# A Mixed Surface: Nonpolar Patches, Arginines and an Acidic Tail

The target is an mRNA interferase from an unclassified member of the Bacteroidota, one of a family of enzymes that cut messenger RNA. The surface considered here poses a mixed chemical problem. Greasy leucine, isoleucine and valine side chains lie beside an exposed tryptophan, while arginines and acidic residues sit close by. The chain's tail adds exposed backbone that can form hydrogen bonds. A binder must cover the nonpolar parts, satisfy the backbone and place its charges with care. The binder is an antibody Fv, a paired heavy and light chain. Every structure and every outcome below was computed; none was measured.

Target sequence: MSESAPQPRRGDIWFAQHSPTRGREQRGDRPCLVVSHDLFNTGPADLVVACPMTTTERGVRWHVEITPPEANLDQRGFVMSEAVRSMAKGRFRRRVGAIEAGTMDRVEERLRILLDV

Starting binder sequence: VH: QVQLVQSGAEVKKPGSSVKVSCKASGGTLSISNVSWVRQAPGQGLEWMGWIVANVVLPNYAQKFQGRVIITADESSNTAYMELNSLKSEDTAVYYCAKRRNLDLNSDFLERGYGLAIWGQGTMVTVSS VL: DIVLTQTPLSLPVSLGDQASISCRSSQSLLDSDGETYLHWYLQKPGQSPKLLIYKVSNRYSGVPDRFSGSGSGTDFTLKISRVEAEDLGVYFCSQKDKNARITFGAGTKLELK

Here is the predicted structure of the unmutated complex.
Amino acid sequence: MSESAPQPRRGDIWFAQHSPTRGREQRGDRPCLVVSHDLFNTGPADLVVACPMTTTERGVRWHVEITPPEANLDQRGFVMSEAVRSMAKGRFRRRVGAIEAGTMDRVEERLRILLDV
Amino acid sequence: QVQLVQSGAEVKKPGSSVKVSCKASGGTLSISNVSWVRQAPGQGLEWMGWIVANVVLPNYAQKFQGRVIITADESSNTAYMELNSLKSEDTAVYYCAKRRNLDLNSDFLERGYGLAIWGQGTMVTVSS
Amino acid sequence: DIVLTQTPLSLPVSLGDQASISCRSSQSLLDSDGETYLHWYLQKPGQSPKLLIYKVSNRYSGVPDRFSGSGSGTDFTLKISRVEAEDLGVYFCSQKDKNARITFGAGTKLELK
Repeated sequence: MSESAPQPRRGDIWFAQHSPTRGREQRGDRPCLVVSHDLFNTGPADLVVACPMTTTERGVRWHVEITPPEANLDQRGFVMSEAVRSMAKGRFRRRVGAIEAGTMDRVEERLRILLDV
Repeated sequence: QVQLVQSGAEVKKPGSSVKVSCKASGGTLSISNVSWVRQAPGQGLEWMGWIVANVVLPNYAQKFQGRVIITADESSNTAYMELNSLKSEDTAVYYCAKRRNLDLNSDFLERGYGLAIWGQGTMVTVSS
Repeated sequence: DIVLTQTPLSLPVSLGDQASISCRSSQSLLDSDGETYLHWYLQKPGQSPKLLIYKVSNRYSGVPDRFSGSGSGTDFTLKISRVEAEDLGVYFCSQKDKNARITFGAGTKLELK
């Protein structure tokens, strides 16, 4: 890894590999929103906590819509707060952009409820 | 409906360690906030800590900081509580507990349901 | 840590009596979101605790309407309008603070005279 490689930061949207799936070779990289604090993101665990995104509108109240041009998106996306998980930084491929603070507040509200914190 | 089933009773010597398991059935522990609570004979309830499985590092009550290790294993759908350097005062029933499962399709966005789902408890006796 | 003080520690009753149990916190339980995460549990002998009331006044599923909770700030009350035999046991209040840390009151034993 070069010294110039980006590091995922809180509020970033990145394309990332979601999970290692044996026997299912059709998994692709998907966008996700980094929600962990940057102290954790730069820490020794080599992990971030992130929520996957989808372009499919499902009307689910746990999803948070992001509309272009926010985060440099070129089409509408939905942060799936209920799908939050820890992810190794090595899974992160390309940075897309960063969301606005108000959008992060809406995601955080959902996470406090979902995680009972 | 999720059920929490705990490992069996244990008798331990002072200075040793115990590790109690809490297995979920009828649902996943992934992203669940699981608390550990103990109760000495004839005494009240004492919160030890919680973990959000596979998402958040454990949070411990100050009294147990340095002696308790709370973990979760996604592959076995099981949470664990390990208590080290056991003393006779650690004789207690140990419970795992969590809030009710939310129905993501029908429940309102609402925090703070309390601990609705409890394991059956694990008696740990510390004696010489 | 937030301390919860329950009174009385023992409450002898006759069946059919009204019972009232107090829980006082060492500091306000009003969270920045405007909610109060104060809960009540009943533990019968040999059983795990059971959730009765969450967030001060909300009855959990299956809890009879003779149970009611009230209060704000630092002072909270659980009332049983007509005590039945199945209500006997130890009642605990509990809180979850803004850092998601949990404490319990010492318990109130509801028992027959």

Residues are numbered sequentially along each chain shown, not by an antibody scheme. Each trial altered the running best, which at first was the starting binder.

## The CDR-H3 tip and the CDR-H2 ridge

The first trial combined three heavy-chain mutations: asparagine 54 to phenylalanine in CDR-H2, and leucine 102 to phenylalanine and leucine 104 to glutamine in CDR-H3. Together they were expected to weaken binding, and the running best stayed as it was. Leu104 had packed against the target's Trp62 and Glu82 and formed a backbone hydrogen bond to Trp62; Gln104 only grazed Trp62. Phe102 packed against the target's Ile113, which Leu102 had merely brushed, and residue 54 kept its backbone hydrogen bond with the target's Ser86. The polar glutamine was probably a poorer match for the tryptophan, though the trial did not separate the three mutations.

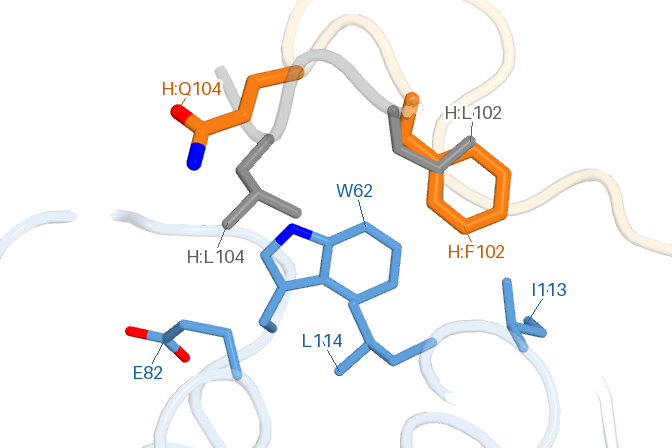
Heavy-chain leucine 104 to glutamine and leucine 102 to phenylalanine, with the old side chains in gray, the new ones in orange and the target's Trp62, Glu82, Ile113 and Leu114 in blue. Each close-up shows one of several predicted models, with close polar atoms joined by dashes; the description keeps to bonds found in a majority of the models.

The second trial changed heavy-chain valine 55 to isoleucine and valine 56 to leucine, both in CDR-H2, and phenylalanine 108 to threonine in CDR-H3. Provided all three were present, the binder's hold on the target was predicted to tighten, and they were carried forward. Val55 had only skimmed the target's Val49, Val84 and Leu115, whereas Ile55 packed against Val49. Leu56 made no steady contact, and Thr108, like Phe108 before it, stayed at the margin near the target's Arg61. Heavy-chain Leu102, itself unchanged, now packed against the target's Leu114. The larger aliphatic side chain at 55 may have covered the nonpolar strand better, but the gain belongs to the set.

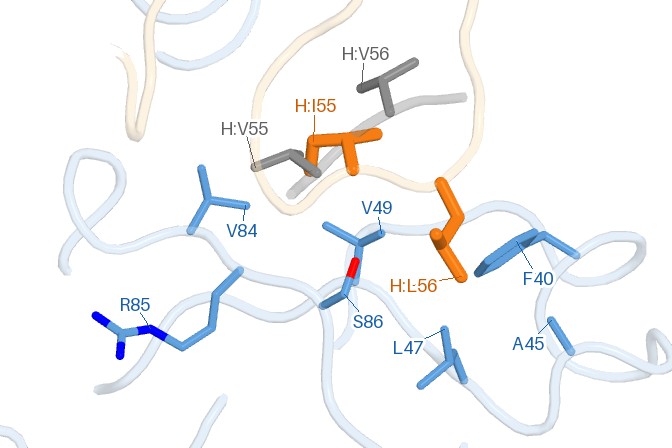
Heavy-chain valine 55 to isoleucine and valine 56 to leucine, shown with the target's Phe40, Ala45, Leu47, Val49, Val84, Arg85 and Ser86.

The third trial joined heavy-chain isoleucine 31 to leucine in CDR-H1, heavy-chain leucine 109 to phenylalanine in CDR-H3 and light-chain alanine 100 to leucine in CDR-L3. With these engineered into the binder, the target was predicted to find it a looser partner than the running best, which was retained. Leu31 still packed against the target's Glu82, and light-chain Leu100 against its Val117. Phe109 kept its packing on the target's Arg61, Trp62 and Ile113 but lost Arg110. Elsewhere, heavy-chain Glu74 gained a salt bridge with the target's Arg85, while heavy-chain Asn33 lost its contacts with Asp116 and heavy-chain Trp50 its packing on Val117. The bulkier light-chain leucine may have crowded the surroundings of Val117.

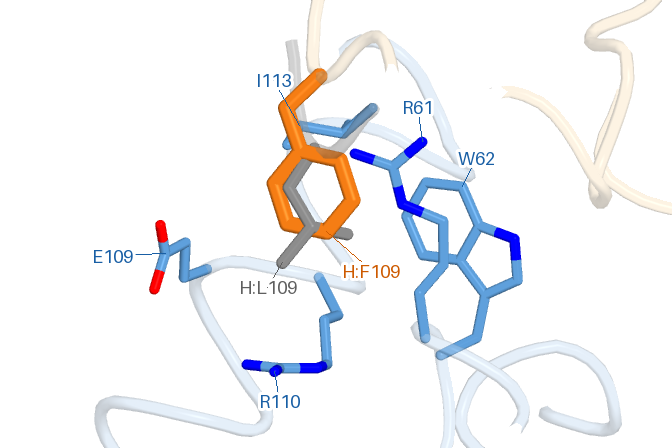
Heavy-chain leucine 109 to phenylalanine beside the target's Arg61, Trp62, Glu109, Arg110 and Ile113.

The fourth trial paired heavy-chain leucine 57 to methionine in CDR-H2 with leucine 102 to tryptophan in CDR-H3. The pair was expected to weaken binding, so neither mutation was kept. Met57 packed against the target's Phe40 just as Leu57 had. Trp102 held the old packing on the target's Trp62 and Leu114, added Ile113 and formed a side-chain hydrogen bond to the backbone of Leu114. Yet heavy-chain Arg99 lost its side-chain hydrogen bonds to the backbone of Ile113 and Leu114, and heavy-chain Asn33 no longer packed against Asp116, although light-chain Lys96 now did. The large tryptophan may have displaced Arg99, giving up established polar contacts for new ones.

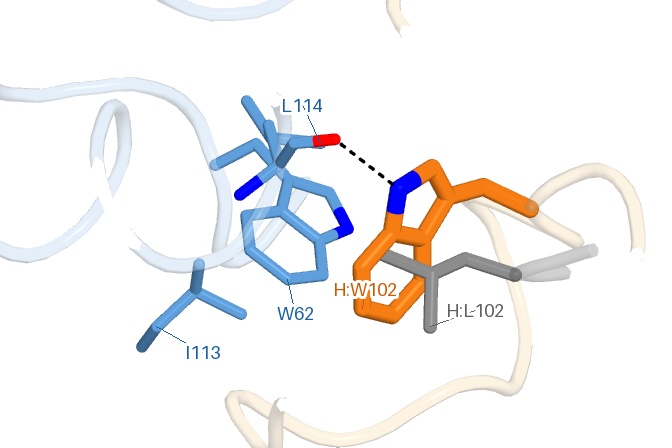
Heavy-chain leucine 102 to tryptophan, with the target's Trp62, Ile113 and Leu114.

## CDR-H1 and the target's acidic tail

The fifth trial made three heavy-chain mutations: isoleucine 31 to leucine and asparagine 33 to alanine in CDR-H1, and isoleucine 55 to valine in CDR-H2. Provided they were present, the binder's hold on the target was predicted to stay about the same, and the running best was not replaced. Asn33 had used its side chain to hydrogen-bond to the backbone of the target's Leu115 and Asp116, and had packed against Asp116. Ala33 could do neither, leaving a backbone-to-backbone hydrogen bond with Leu115. Leu31 still packed against the target's Glu82, and Val55 against its Val49. The contacts do not explain why losing the asparagine's side-chain bonds cost so little in this combination.

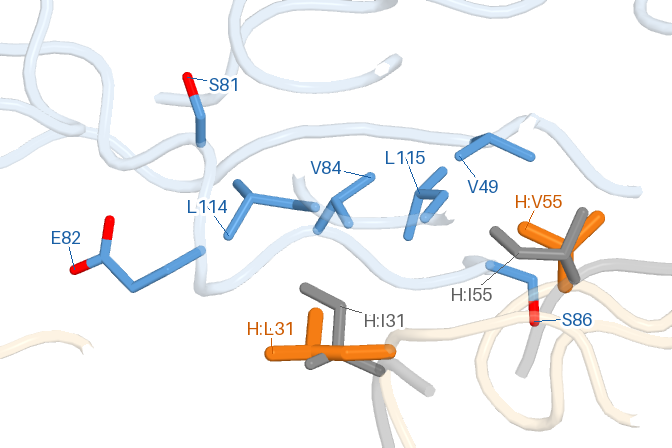
Heavy-chain isoleucine 55 to valine and isoleucine 31 to leucine, with the target's Val49, Ser81, Glu82, Val84, Ser86, Leu114 and Leu115.

The sixth trial again took heavy-chain isoleucine 31 to leucine, now with asparagine 33 to glutamine in CDR-H1 and arginine 111 to lysine in CDR-H3. With this set engineered into the binder, the target was predicted to find it a tighter partner, and all three mutations entered the running best. Gln33 preserved the side-chain hydrogen bonds to the backbone of the target's Leu115 and Asp116, although it no longer packed against Asp116. Arg111 had packed against the target's Arg112 and Ile113; Lys111 packed against Ile113 and Asp116 instead, and kept its side-chain hydrogen bond to the backbone of Val117. Heavy-chain Gly112 gained a backbone hydrogen bond to Asp116. Some packing was lost, including that of heavy-chain Val52 on Leu115, and Leu31 touched the target only lightly. Moving a positive charge from an arginine towards an aspartate was a likely benefit.

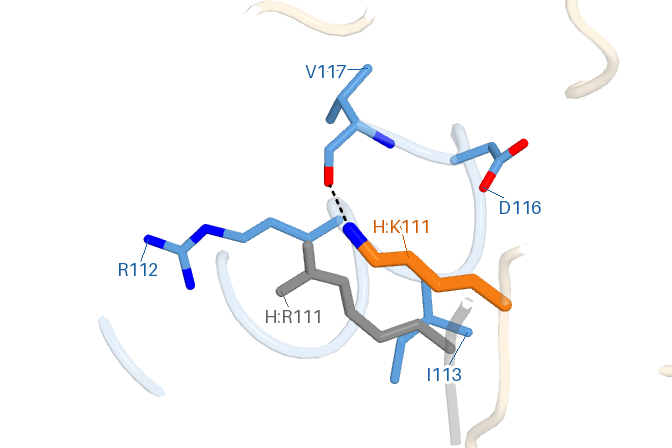
Heavy-chain arginine 111 to lysine beside the target's Arg112, Ile113, Asp116 and Val117.

The seventh trial gathered three CDR-H3 mutations in the heavy chain: leucine 102 to glutamine, serine 106 to tyrosine and lysine 111 to arginine. They were expected to weaken binding, and the running best stood. Gln102 only skimmed the target's Leu114, against which Leu102 had packed. Tyr106 lost the backbone hydrogen bond that Ser106 had made to the target's Arg61. Arg111 kept the lysine's contacts and packed against Arg112 as well, while heavy-chain Arg99 lost its side-chain hydrogen bond to the backbone of Ile113. The return of like charge beside Arg112 may have contributed, but the three mutations were not tested apart.

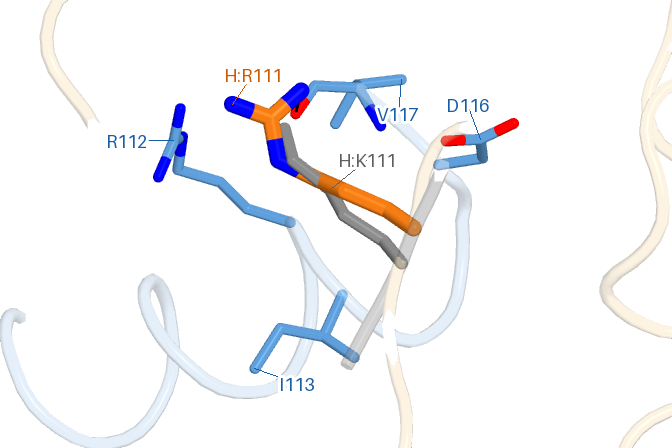
Heavy-chain lysine 111 to arginine, with the target's Arg112, Ile113, Asp116 and Val117.

## The aromatic patch and the light-chain edge

The eighth trial changed heavy-chain leucine 109 to phenylalanine and leucine 115 to methionine, both in CDR-H3. Provided both were present, the binder's hold on the target was predicted to tighten, and the pair was carried forward. In this running best Leu109 had packed only against the target's Trp62; Phe109 packed against Arg61, Trp62 and Ile113. Heavy-chain residue 115 made no steady contact with the target before or after. The broad aromatic ring probably suited this patch, although the same substitution had already appeared in a losing set, when the leucine it replaced was better engaged.

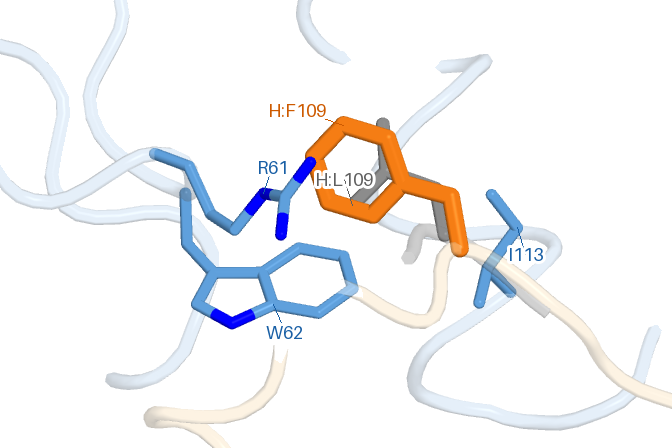
Heavy-chain leucine 109 to phenylalanine, with the target's Arg61, Trp62 and Ile113.

The ninth trial placed heavy-chain asparagine 105 to tyrosine, in CDR-H3, alongside light-chain alanine 100 to leucine and isoleucine 102 to tyrosine, both in CDR-L3. With these engineered in, the target was predicted to find the binder a looser partner, and none was kept. Heavy-chain Tyr105 only brushed the target's Val60, where Asn105 had made no steady contact. Light-chain Tyr102 stayed as disengaged as Ile102. Light-chain Leu100 packed against the target's Val117 as Ala100 had, but heavy-chain Trp50 lost its packing there. The larger leucine may have taken space that Trp50 had used.

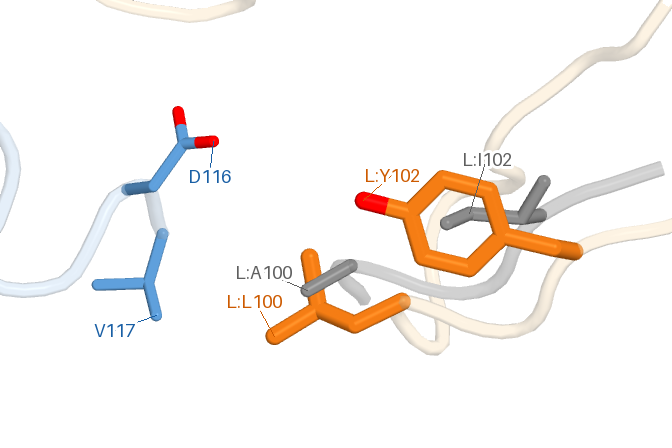
Light-chain alanine 100 to leucine and isoleucine 102 to tyrosine, with the target's Asp116 and Val117.

The tenth trial repeated heavy-chain asparagine 105 to tyrosine and light-chain alanine 100 to leucine, leaving light-chain Ile102 in place. This pair, too, was expected to weaken binding relative to the running best, which was unchanged. The light-chain tyrosine was therefore not needed for a predicted loss. Trp50 again lost its packing on Val117, and light-chain Lys96 lost its side-chain hydrogen bond to the backbone of Asp116. Crowding by Leu100 remained a reasonable inference, but Tyr105 was present both times and could not be cleared.

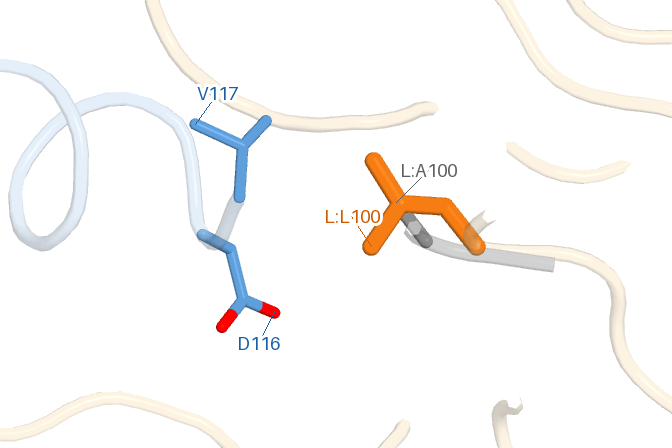
Light-chain alanine 100 to leucine beside the target's Asp116 and Val117.

## The strand contacts and the polar anchors

The eleventh trial combined heavy-chain isoleucine 55 to leucine and leucine 57 to tryptophan in CDR-H2 with glycine 112 to glutamate in CDR-H3. Provided these were present, the binder's hold on the target was predicted to loosen greatly, and the running best was kept. Leu55 still packed against the target's Val84 and Leu115, and it gained Arg85 and a backbone hydrogen bond to Ser86, but it lost Val49. Trp57 lost Leu57's packing on Phe40, and Glu112 lost Gly112's backbone hydrogen bond to Asp116. Heavy-chain Arg99 and Lys111 both formed salt bridges with Asp116, yet Lys111 gave up its hydrogen bond to the backbone of Val117. A glutamate placed near an aspartate would be expected to suffer repulsion, which may account for part of the fall.

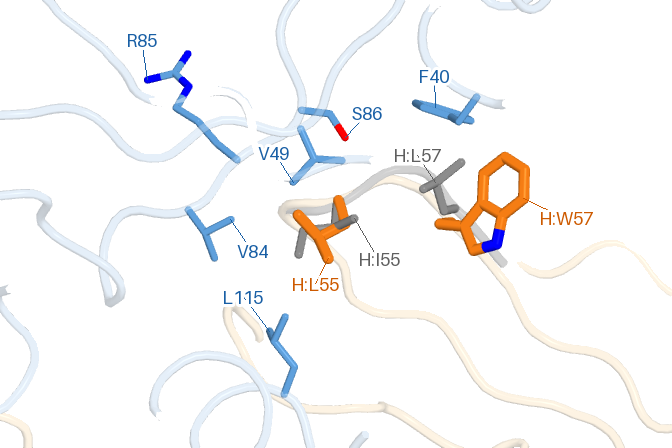
Heavy-chain isoleucine 55 to leucine and leucine 57 to tryptophan, with the target's Phe40, Val49, Val84, Arg85, Ser86 and Leu115.

The twelfth trial replaced three heavy-chain CDR-H3 residues: arginine 99 with methionine, serine 106 with isoleucine and glutamate 110 with tyrosine. With these engineered into the binder, the target was predicted to find it a far looser partner, and they were discarded. Arg99 had hydrogen-bonded through its side chain to the backbone of the target's Leu114, Ser106 had made a backbone hydrogen bond to Arg61, and Glu110 had lightly touched Ile113. The variant could not be placed reliably on the target, so its new contacts cannot be read. Methionine cannot replace arginine's charge or its hydrogen bonding, which may have mattered, but the combination hides each mutation's share.

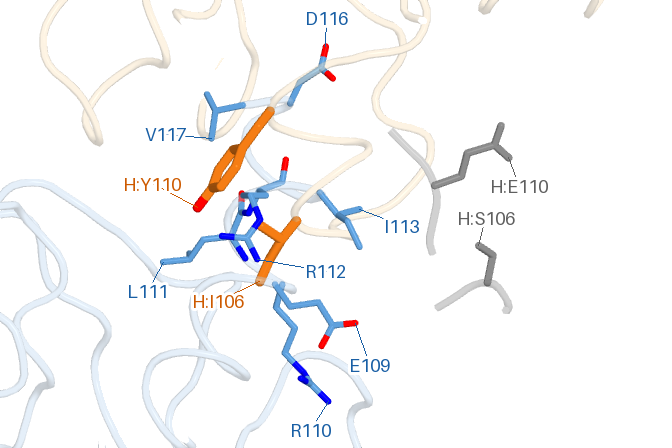
Heavy-chain glutamate 110 to tyrosine and serine 106 to isoleucine, with the variant laid onto the earlier design's pose and the target's Glu109, Arg110, Leu111, Arg112, Ile113, Asp116 and Val117 drawn.

The thirteenth trial changed heavy-chain leucine 31 to glutamine in CDR-H1 and leucine 56 to alanine in CDR-H2. The two were expected to weaken binding severely, and the running best remained. Leu31 had lain lightly against the target's Glu82, Val84, Leu114 and Leu115; Gln31 instead made a side-chain hydrogen bond to the backbone of Glu82. Ala56 lost Leu56's slight touch on Leu47 and Ser86. Heavy-chain Arg99 gained packing on Asp116, while Ser106 lost its backbone hydrogen bond to Arg61. These modest changes do not explain so large a predicted drop.

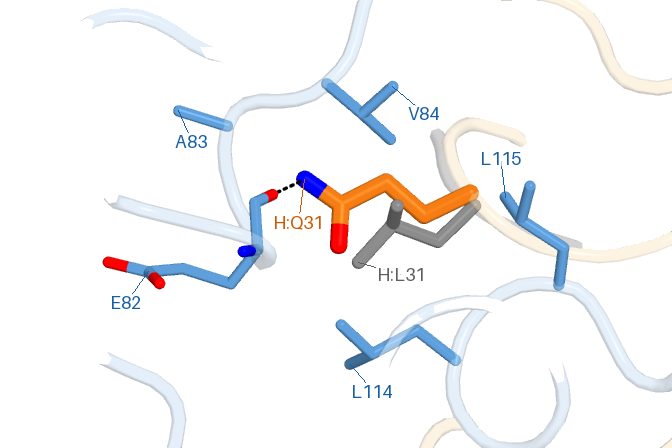
Heavy-chain leucine 31 to glutamine, with the target's Glu82, Ala83, Val84, Leu114 and Leu115.

The fourteenth trial took heavy-chain leucine 31 to alanine in CDR-H1, isoleucine 55 to threonine in CDR-H2 and phenylalanine 109 to serine in CDR-H3. Provided all three were present, the binder's hold on the target was predicted to loosen, and the running best was not replaced. Ala31 grazed only the target's Leu114 and Leu115. Thr55 kept its packing on Val49 and Val84 but lost Leu115. Ser109 gained a backbone hydrogen bond to Arg61 and still packed against Trp62, but no longer against Arg61 or Ile113. Smaller side chains probably left more of the nonpolar surface uncovered.

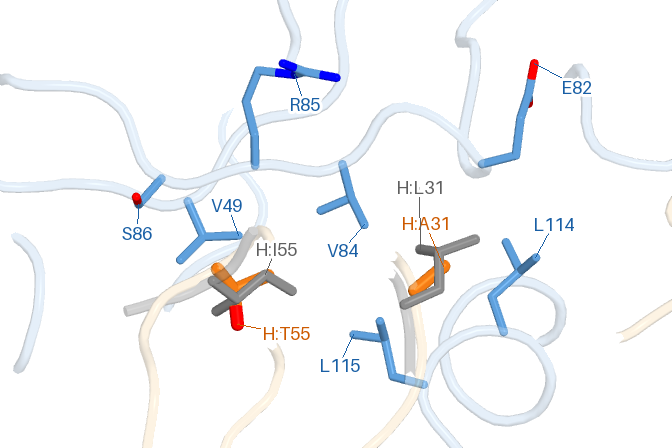
Heavy-chain isoleucine 55 to threonine and leucine 31 to alanine, with the target's Val49, Glu82, Val84, Arg85, Ser86, Leu114 and Leu115.

The overall best was therefore the design from the eighth trial, predicted to bind far better than the starting binder. It carried heavy-chain Leu31, Gln33, Ile55, Leu56, Thr108, Phe109, Lys111 and Met115.

Final binder sequence: VH: QVQLVQSGAEVKKPGSSVKVSCKASGGTLSLSQVSWVRQAPGQGLEWMGWIVANILLPNYAQKFQGRVIITADESSNTAYMELNSLKSEDTAVYYCAKRRNLDLNSDTFEKGYGMAIWGQGTMVTVSS VL: DIVLTQTPLSLPVSLGDQASISCRSSQSLLDSDGETYLHWYLQKPGQSPKLLIYKVSNRYSGVPDRFSGSGSGTDFTLKISRVEAEDLGVYFCSQKDKNARITFGAGTKLELK

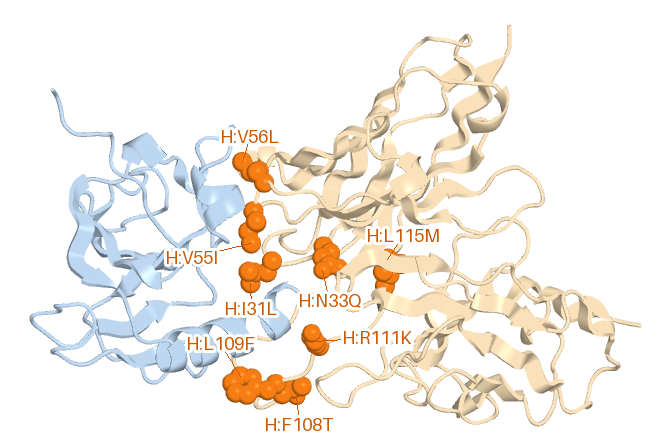
The whole final complex, with the target in pale blue, the binder in pale orange and the side chains that differ from the starting binder as orange spheres.

## What this target wants from a binder

The predictions favored a nonpolar heavy-chain surface against the strands and the helix. At position 55 a branched aliphatic side chain suited Val49, Val84 and Leu115; isoleucine was in the best design, and valine appeared in a set that ranked about level. Leucine served at 57 against Phe40 and at 102 against Leu114, and every replacement tried at either position belonged to a losing set. Leu104 and Phe109 covered the region around Trp62, where glutamine at 104 and serine at 109 coincided with losses.

Around the tail, polar reach mattered. Gln33 and Arg99 hydrogen-bonded to exposed target backbone, although the level result with Ala33 leaves the need at 33 uncertain. Lysine looked preferable to arginine at 111, near both Asp116 and Arg112, since the predictions moved in its favor in both directions, though never with that mutation alone. Light-chain Lys96 paired its charge with Asp116 but was never varied.

The predictions advised against bulk at light-chain position 100, where leucine appeared only in losing sets, and against an acidic side chain at heavy-chain position 112, beside Asp116. They also favored keeping Ser106, whose backbone met Arg61. Because most mutations were tried in company, these remain predicted preferences of the site rather than proven rules for single residues.